User: The target is an HTH arsR-type domain-containing protein from Actinomycetes: MTLTRAERIELLQAVADPVRWAVLEELADTTKCVCDIRKRVPVPANLLSYHLKVLRDTGLVTATRRGRWIDYALADDARRLMHAALPGGPAEGPA

The starting nanobody, numbered sequentially along its chain, is: EVQLQASGGGLVQAGGSLRLSCAASRSLSDLAVVGWYRQAPGKQRELVASIYSTGQTYYPDSVKGRFAISRDNAENTVYLQMNSLKPEDTAVYYCNTITGRGRTFWGQGTQVTVSS

Predicted complex (target, then binder):
């Protein structure tokens, strides 16, 4: 619902990384596993998993188990969270 | 926009070496990471090396110790040194980049053929 100042900063830091930005663009319209993301994002699987964890921990992506695979997608409210994180956005006051 | 030009492919005997070049149309300082991929006929494209703007590098186990990625900022070029080549290294090699603005660009491929 509302984000503290610390949560807003953390969310902005999560998207400021160029690799994480490219990952978010890979997920913009489609669900992908790590192997599919890596077809265009030139990082090793363990580093990509770290980046996906950062995005997941801030609420920007979701992970869904499908058998032995994990499918990643943008969270339904990812755009709302990004708007709320901006300075002067609809977030709560100081943390 | 970034243009990447991959070159340096060719025919080489097993055990030989080749150096691939990925020349960028912009300063390498504008690129967050550059990757080398390869794709053999009928196979999925796979990452074989990457180098971050920090100089940090990564390799899969299939090429670790045999391939080395490096950058030359003065020539705006990223190199892939391939040693101890095997017939299974035969593929079209592509470079790509994620820029500092999070955009992805691809170069055209260069063919590497390793004969036994």
């Amino acid at each position: 619902m509302t984000l503290t100042r610390a949560e807003r900063i953390e969310l902005l830091q999560a998207v400021a990384d160029p690799v994480r930005w490219a990952v978010l663009e890979e997920l913009a319209d489609t669900t992908k596993c790590v192997c599919d993301i890596r077809k265009r994002v030139p990082v090793p699987a363990n580093l990509l998993s770290y980046h996906l964890k950062v995005l997941r921990d801030t609420g920007l992506v979701t992970a869904t188990r499908r058998g032995r695979w994990i499918d990643y997608a943008l969270a339904d409210d990812a755009r709302r969270l990004m708007h709320a994180a901006l300075p002067g956005g609809p977030a709560e006051g100081p943390a | 926009e970034v243009q990447l030009q991959a070159s340096g492919g060719g025919l080489v005997q097993a055990g030989g070496s080749l150096r691939l070049s990925c020349a960028a149309s912009r300063s390498l300082s504008d690129l967050a990471v550059v990757g080398w991929y390869r794709q053999a006929p009928g196979k999925q494209r796979e990452l074989v090396a990457s180098i971050y703007s920090t100089g940090q590098t990564y390799y899969p186990d299939s090429v670790k110790g045999r391939f080395a990625i490096s950058r030359d900022n003065a020539e705006n070029t990223v190199y892939l040194q391939m040693n101890s080549l095997k017939p299974e290294d035969t593929a079209v090699y592509y470079c790509n980049t994620i820029t500092g603005r999070g955009r992805t660009f691809w170069g055209q491929g260069t063919q590497v053929t390793v004969s036994s």

Reply: All structures here are modelled, so every effect on binding is a prediction rather than a measurement.

User: Binder Val33, in CDR1, rests against target Pro42. What is the impact of Val33Ile on binding strength?

Reply: Predicted binding strength decreases, so the starting design remains the template. The variant cannot be placed reliably on the target; there may be little room for an extra carbon beside this loop proline.

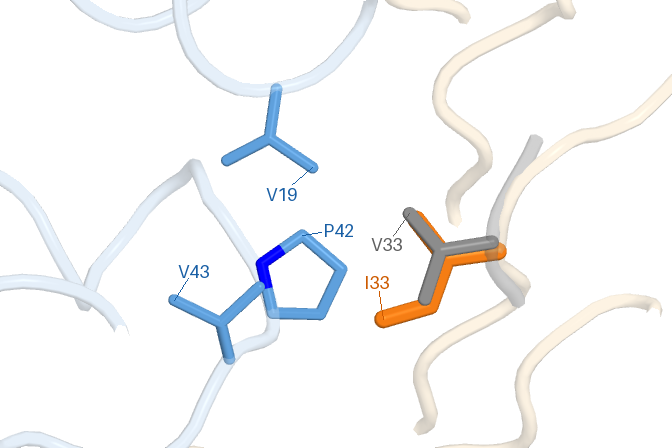
Val33Ile, with the old side chain in gray, the new one in orange, and target Val19, Pro42 and Val43 in blue. These views use one predicted model apiece and draw its polar contacts as dashes; the text follows the consensus of the predictions, so the two can differ.

User: Binder Thr104, in CDR3, grazes target Ala22 and Arg40. Does Thr104Tyr leave affinity intact?

Reply: No, predicted affinity drops, and the edit is set aside. No dependable binding arrangement emerges, perhaps because the aromatic ring is too bulky for the space between these helical residues.

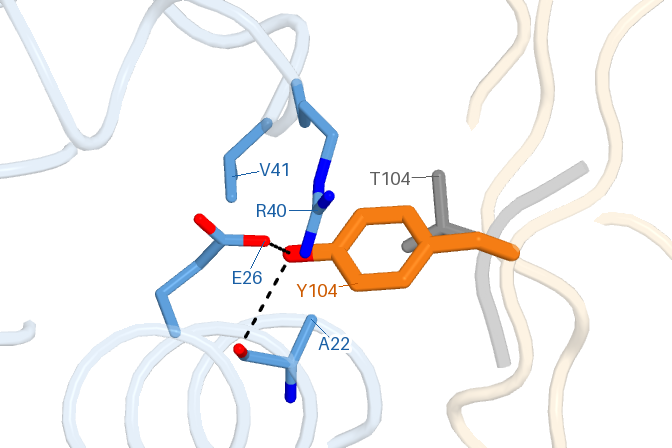
Thr104Tyr beside target Ala22, Glu26, Arg40 and Val41.

User: Binder Gly102, in CDR3, skims target Pro18, Trp21, Ala22 and Glu25. What happens if we go with Gly102Ala?

Reply: Binding is predicted to weaken, so glycine stays. The new contacts are uncertain. Glycine may allow a backbone turn, or a close approach to the target helix, that a methyl group hinders.

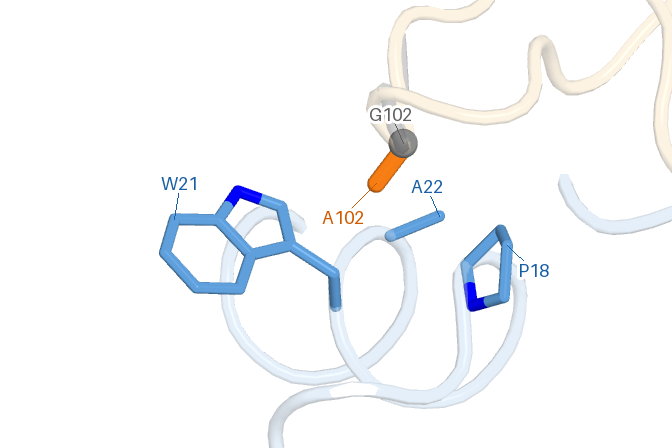
Gly102Ala laid onto the template's pose, with target Pro18, Trp21 and Ala22.

User: Binder Thr57, in CDR2, has no consistent contact with the target. Would you keep Thr57Ala or drop it?

Reply: Either way; predicted binding hardly shifts, and the template retains threonine. Alanine makes no lasting contact either, which probably explains the tolerance.

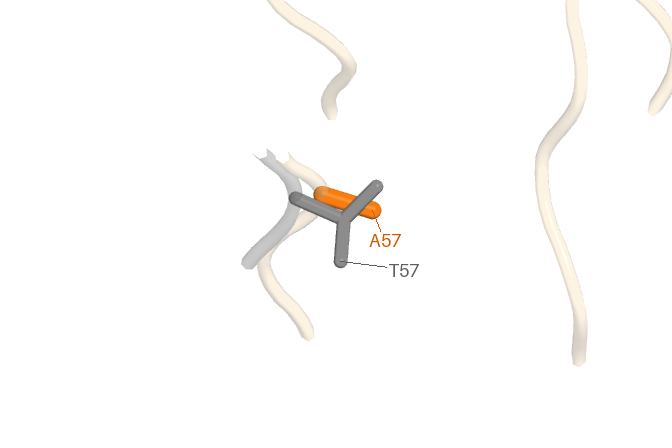
Thr57Ala, with no target residue close enough to draw.

User: Binder Ser50, in CDR2, lies against target Pro42 and hydrogen-bonds to its backbone. How does Ser50Lys affect binding strength?

Reply: Computed binding strength falls sharply, so serine stays. The model finds no convincing placement. Lysine is probably too long to reproduce serine's close hydrogen bond, and its charge would be costly to bury.

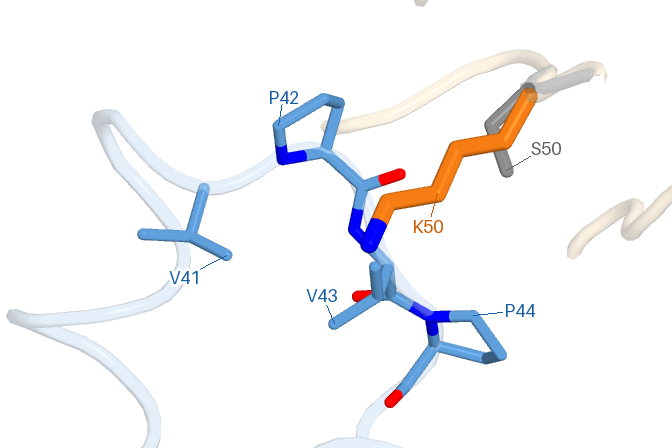
Ser50Lys laid onto the template's pose, with target Val41, Pro42, Val43 and Pro44.

User: Back at binder Val33, which contacts target Pro42, does Val33Trp preserve affinity?

Reply: No, predicted affinity drops steeply, and valine is retained. The bound arrangement is again unclear. A larger penalty for tryptophan than for isoleucine fits the idea of limited space.

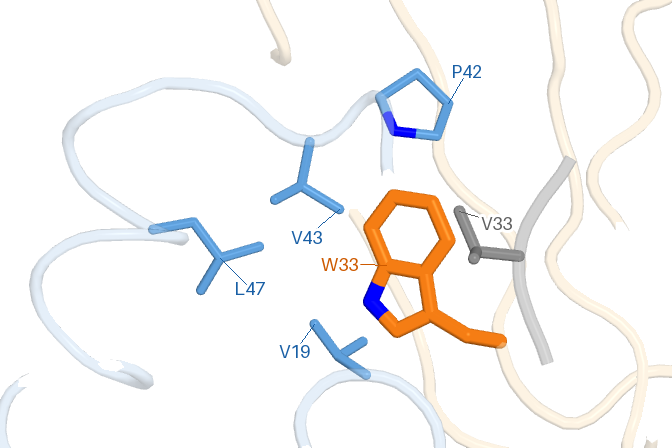
Val33Trp near target Val19, Pro42, Val43 and Leu47.

User: What happens if we go with Thr104Leu, where the binder's threonine only brushes target Ala22 and Arg40?

Reply: Predicted binding improves greatly, and this design becomes the template. Leu104 settles against target Arg40. Arginine has a hydrocarbon stretch below its charged tip, and leucine plausibly covers it better than threonine, without tyrosine's bulk.

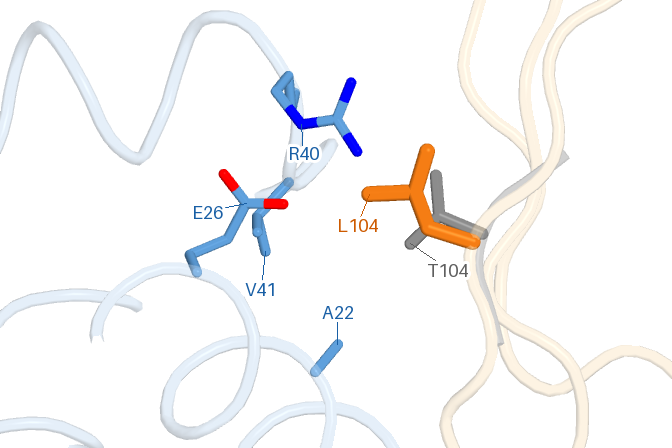
Thr104Leu with target Ala22, Glu26, Arg40 and Val41.

User: Binder Tyr52, in CDR2, contacts target Val43 and Leu47, while binder Leu104 meets target Arg40. Would you keep Tyr52Phe/Leu104Ile or drop it?

Reply: Keep it; predicted binding improves, and both edits enter the template. Phe52 holds the old contacts and adds target Pro44, while Ile104 reaches target Ala22 as well as Arg40. Both may fit these largely nonpolar surfaces more closely, but their contributions cannot be separated.

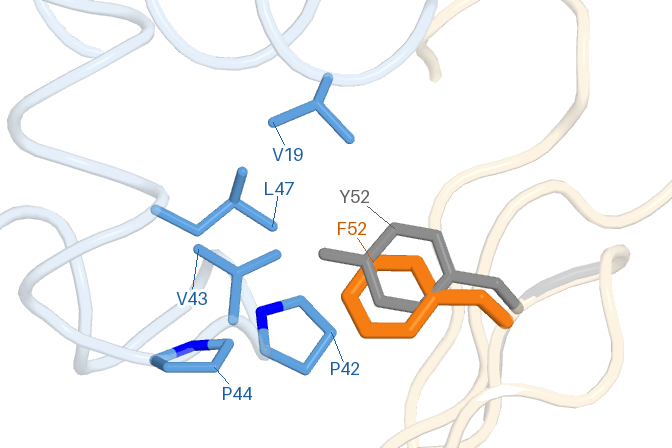
Tyr52Phe among target Val19, Pro42, Val43, Pro44 and Leu47.

User: Binder Ser50 still hydrogen-bonds to the backbone of target Pro42. Identify the impact of Ser50Met.

Reply: Predicted binding strength decreases greatly, so the template stands. No trustworthy complex emerges. Methionine is uncharged yet fares poorly like lysine, suggesting that added length or loss of the hydroxyl is the shared problem.

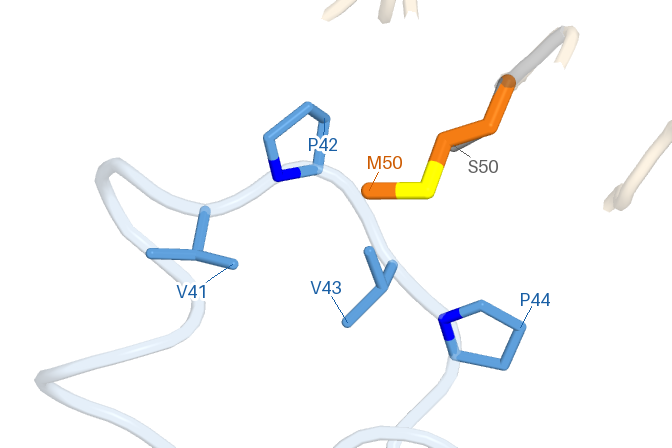
Ser50Met superimposed on the template's pose, beside target Val41, Pro42, Val43 and Pro44.

User: Binder Asn96, in CDR3, hydrogen-bonds to the backbone of target Arg40 and touches Pro42. Does Asn96Arg leave affinity intact?

Reply: No, modelled affinity is far lower, and asparagine stays. The variant's position on the target is unresolved. Arginine can donate hydrogen bonds too, but it probably overshoots this backbone partner and crowds the loop.

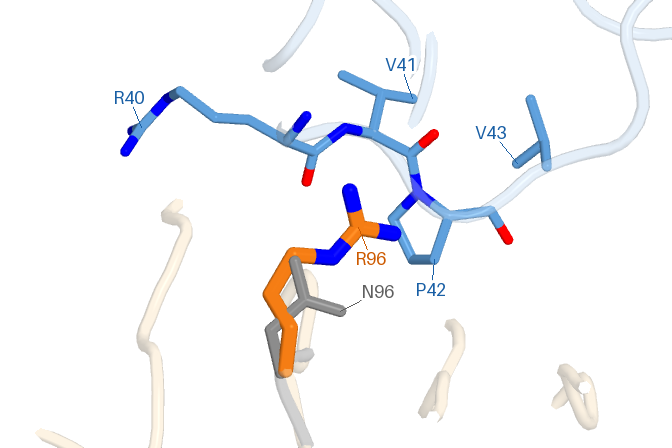
Asn96Arg laid onto the template's pose, with target Arg40, Val41, Pro42 and Val43.

User: Binder Thr99, in CDR3, makes glancing contact with target Pro18. What happens with Thr99Lys?

Reply: Binding is expected to get much weaker, so the edit is discarded. Lysine also just grazes Pro18, but neighbouring binder Ile98 loses its contact with target Val41. The edit may disturb how CDR3 sits, though the contacts only partly explain so large a loss.

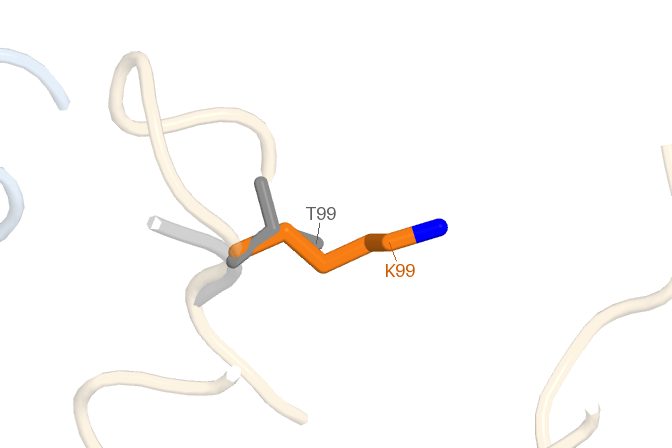
Thr99Lys, with no target residue near enough to show.

User: Would you keep or drop Val33Ala, which shortens the binder side chain resting on target Pro42?

Reply: Drop it; predicted binding suffers badly. Alanine scarcely reaches the proline. Since both larger replacements also lose ground, valine seems to be the size that fills this space without crowding it.

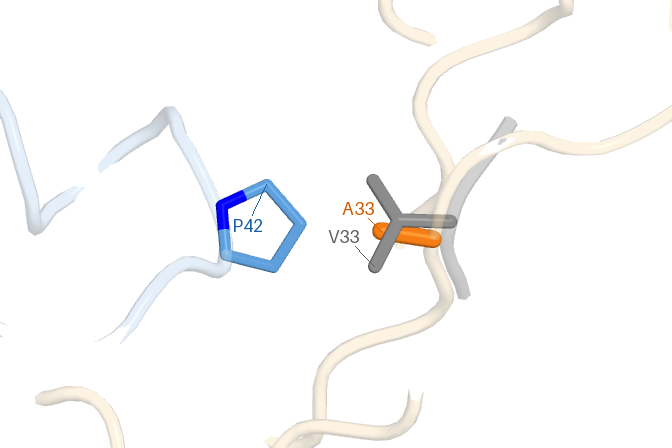
Val33Ala next to target Pro42.

User: Binder Phe52 lies against target Val43, Pro44 and Leu47. What does Phe52Met do to binding strength?

Reply: Predicted strength is essentially unaffected, and the template keeps phenylalanine. Met52 contacts target Pro44 and Leu47 but gives up Val43. Meanwhile, binder Val33 picks up target Val43, and binder Ser50 nestles against target Pro42. A flexible hydrophobic side chain apparently serves here, perhaps with its neighbours compensating.

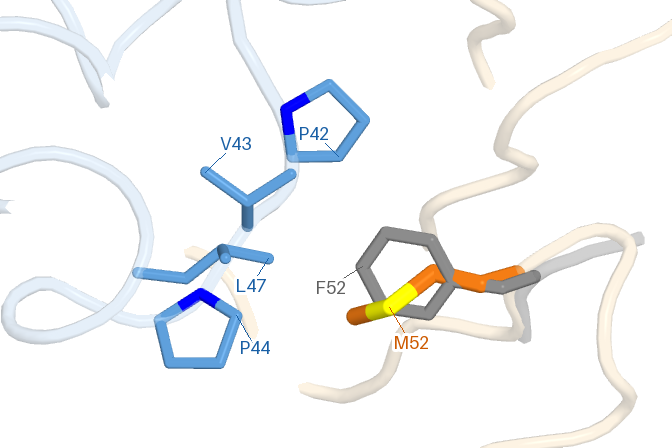
Phe52Met with target Pro42, Val43, Pro44 and Leu47.

User: Binder Gly100, in CDR3, lightly touches target Pro18. Does Gly100Asn leave affinity unchanged?

Reply: No, predicted affinity actually increases, and Asn100 joins the template. It touches Pro18 just as lightly, so the contacts do not explain the gain. One possibility is that replacing a flexible glycine steadies the loop.

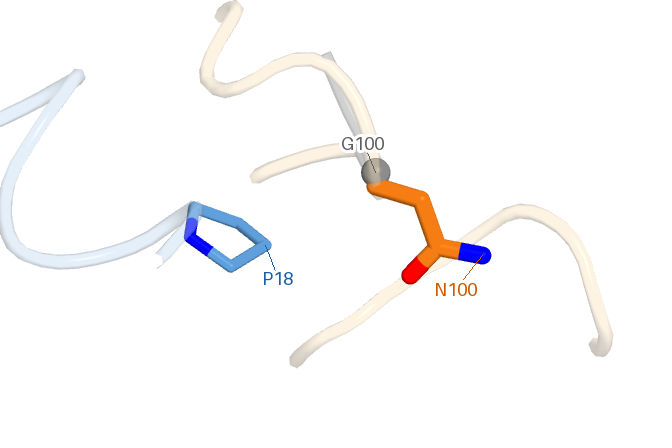
Gly100Asn beside target Pro18.

User: Binder Arg101, in CDR3, brushes target Trp21. What happens to binding with Arg101Leu?

Reply: Nothing really; the prediction is roughly unchanged, and arginine stays. Leucine likewise only skims the tryptophan, suggesting that neither side chain contributes much to the interface.

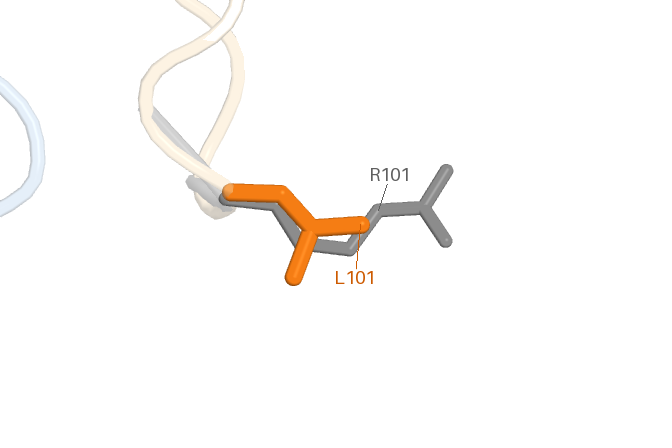
Arg101Leu, with no target residue within drawing range.

User: Binder Ile98, in CDR3, sits among target Pro18, Val19, Ala22, Val41 and Pro42. Would you keep Ile98Phe or drop it?

Reply: Drop it; computed binding suffers heavily. The model cannot settle on a bound arrangement. Isoleucine appears to fill a hydrophobic hollow between the target's helix and loop, where a broad, rigid ring probably cannot fit.

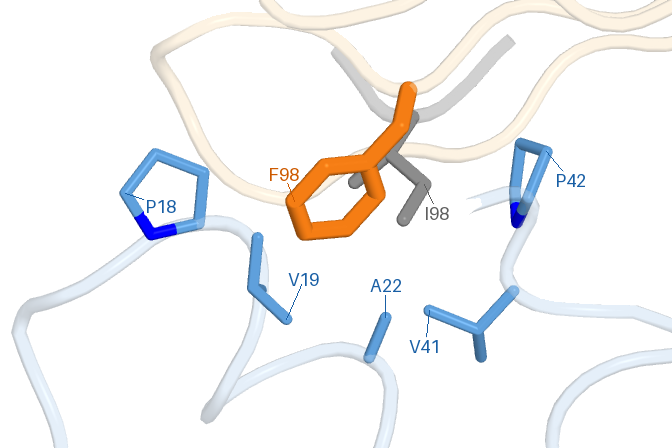
Ile98Phe amid target Pro18, Val19, Ala22, Val41 and Pro42.

User: Binder Gly35, in CDR1, grazes target Pro42, and binder Ile104 rests on target Ala22 and Arg40. Identify the impact of Gly35Met/Ile104Asp.

Reply: Predicted binding strength decreases sharply, and neither edit is carried forward. There are no reliable new contacts to read. Methionine could crowd the proline, while aspartate removes nonpolar surface and brings a negative charge near target Glu26, despite a possible attraction to Arg40. Either edit or both could be responsible.

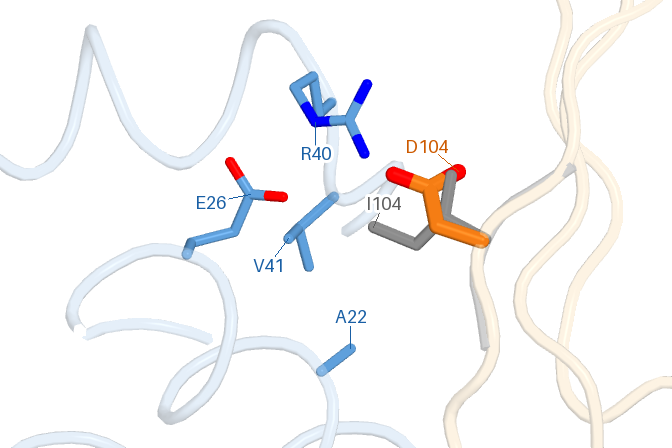
Ile104Asp laid onto the template's pose, with target Ala22, Glu26, Arg40 and Val41.

User: Binder Tyr58, in CDR2, hydrogen-bonds to target Arg38 and leans on Pro44, while binder Ile104 contacts target Ala22 and Arg40. Does Tyr58Phe/Ile104Thr leave affinity intact?

Reply: No, expected affinity drops a long way, so the template is unchanged. Phe58 still meets Pro44 but lacks the hydroxyl for the hydrogen bond, and Thr104 hardly reaches its neighbours. Binder Ser50 gains packing against target Pro42. Leucine's earlier advantage over threonine suggests that position 104 contributes to the loss, but the cost of Tyr58Phe alone is unknown.

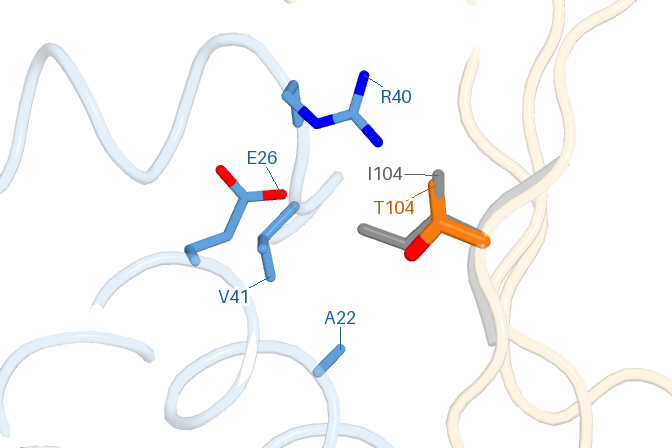
Ile104Thr near target Ala22, Glu26, Arg40 and Val41.

User: Binder Gly35 skims target Pro42, and binder Phe52 covers target Val43, Pro44 and Leu47. What happens if we go with Gly35Asn/Phe52Gln?

Reply: Predicted binding gets much weaker, and both edits are left out. Asn35 forms a hydrogen bond to the backbone of target Pro42, but Gln52 only brushes target Leu47, and the binder shifts. Binder Leu47 and Ser50 now meet target Pro44. Binder Val33 loses target Pro42, and binder Tyr37 loses both its hydrogen bond to the target Arg38 backbone and its contact with Lys39. The new bond apparently cannot repay these losses, which could stem from either edit.

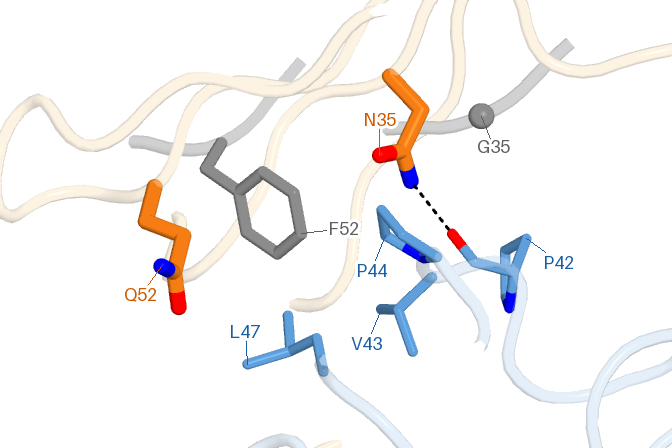
Gly35Asn/Phe52Gln with target Pro42, Val43, Pro44 and Leu47.

User: Which design is best overall?

Reply: The template carrying Tyr52Phe/Gly100Asn/Thr104Ile is predicted to bind far better than the start, with a confidently modelled interface. Its sequence is: EVQLQASGGGLVQAGGSLRLSCAASRSLSDLAVVGWYRQAPGKQRELVASIFSTGQTYYPDSVKGRFAISRDNAENTVYLQMNSLKPEDTAVYYCNTITNRGRIFWGQGTQVTVSS

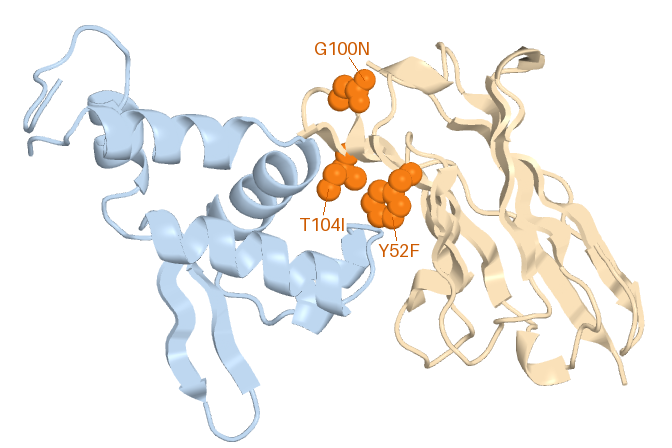
The final complex, with the target in pale blue, the binder in pale orange and the side chains that differ from the start as orange spheres.

User: What does this target want from a binder?

Reply: The predictions favor closely fitted hydrophobic side chains around the target's Val41 to Pro44 loop and the nearby helices. On the binder, that means isoleucine at 98 between helix and loop, valine at 33 against target Pro42, and leucine or isoleucine at 104 against target Arg40. Phenylalanine or methionine at 52 covers target Pro44 and Leu47. Binder Ala32, Leu47 and Trp106 add further contacts, though they are untested.

Hydrogen bonds to the target backbone complement this packing. Short polar side chains are favored at binder Ser50 and Asn96, which bond to target Pro42 and Arg40. In the final model, binder framework residues Tyr37 and Arg45 also bond to the backbone, and binder Tyr58 bonds to target Arg38, though none of these is edited alone. Within CDR3, the predictions prefer Thr99, Asn100 and Gly102, possibly for loop shape, while positions 57 and 101 tolerate the replacements tried.

The predictions argue against long side chains at binder positions 50 and 96, aromatic rings at 98 and 104, lysine at 99, and either enlarging or shrinking Val33. Small polar residues at 104 also look unfavorable. Replacing Gly35 or putting glutamine at 52 is suspect too, although that evidence comes only from paired edits.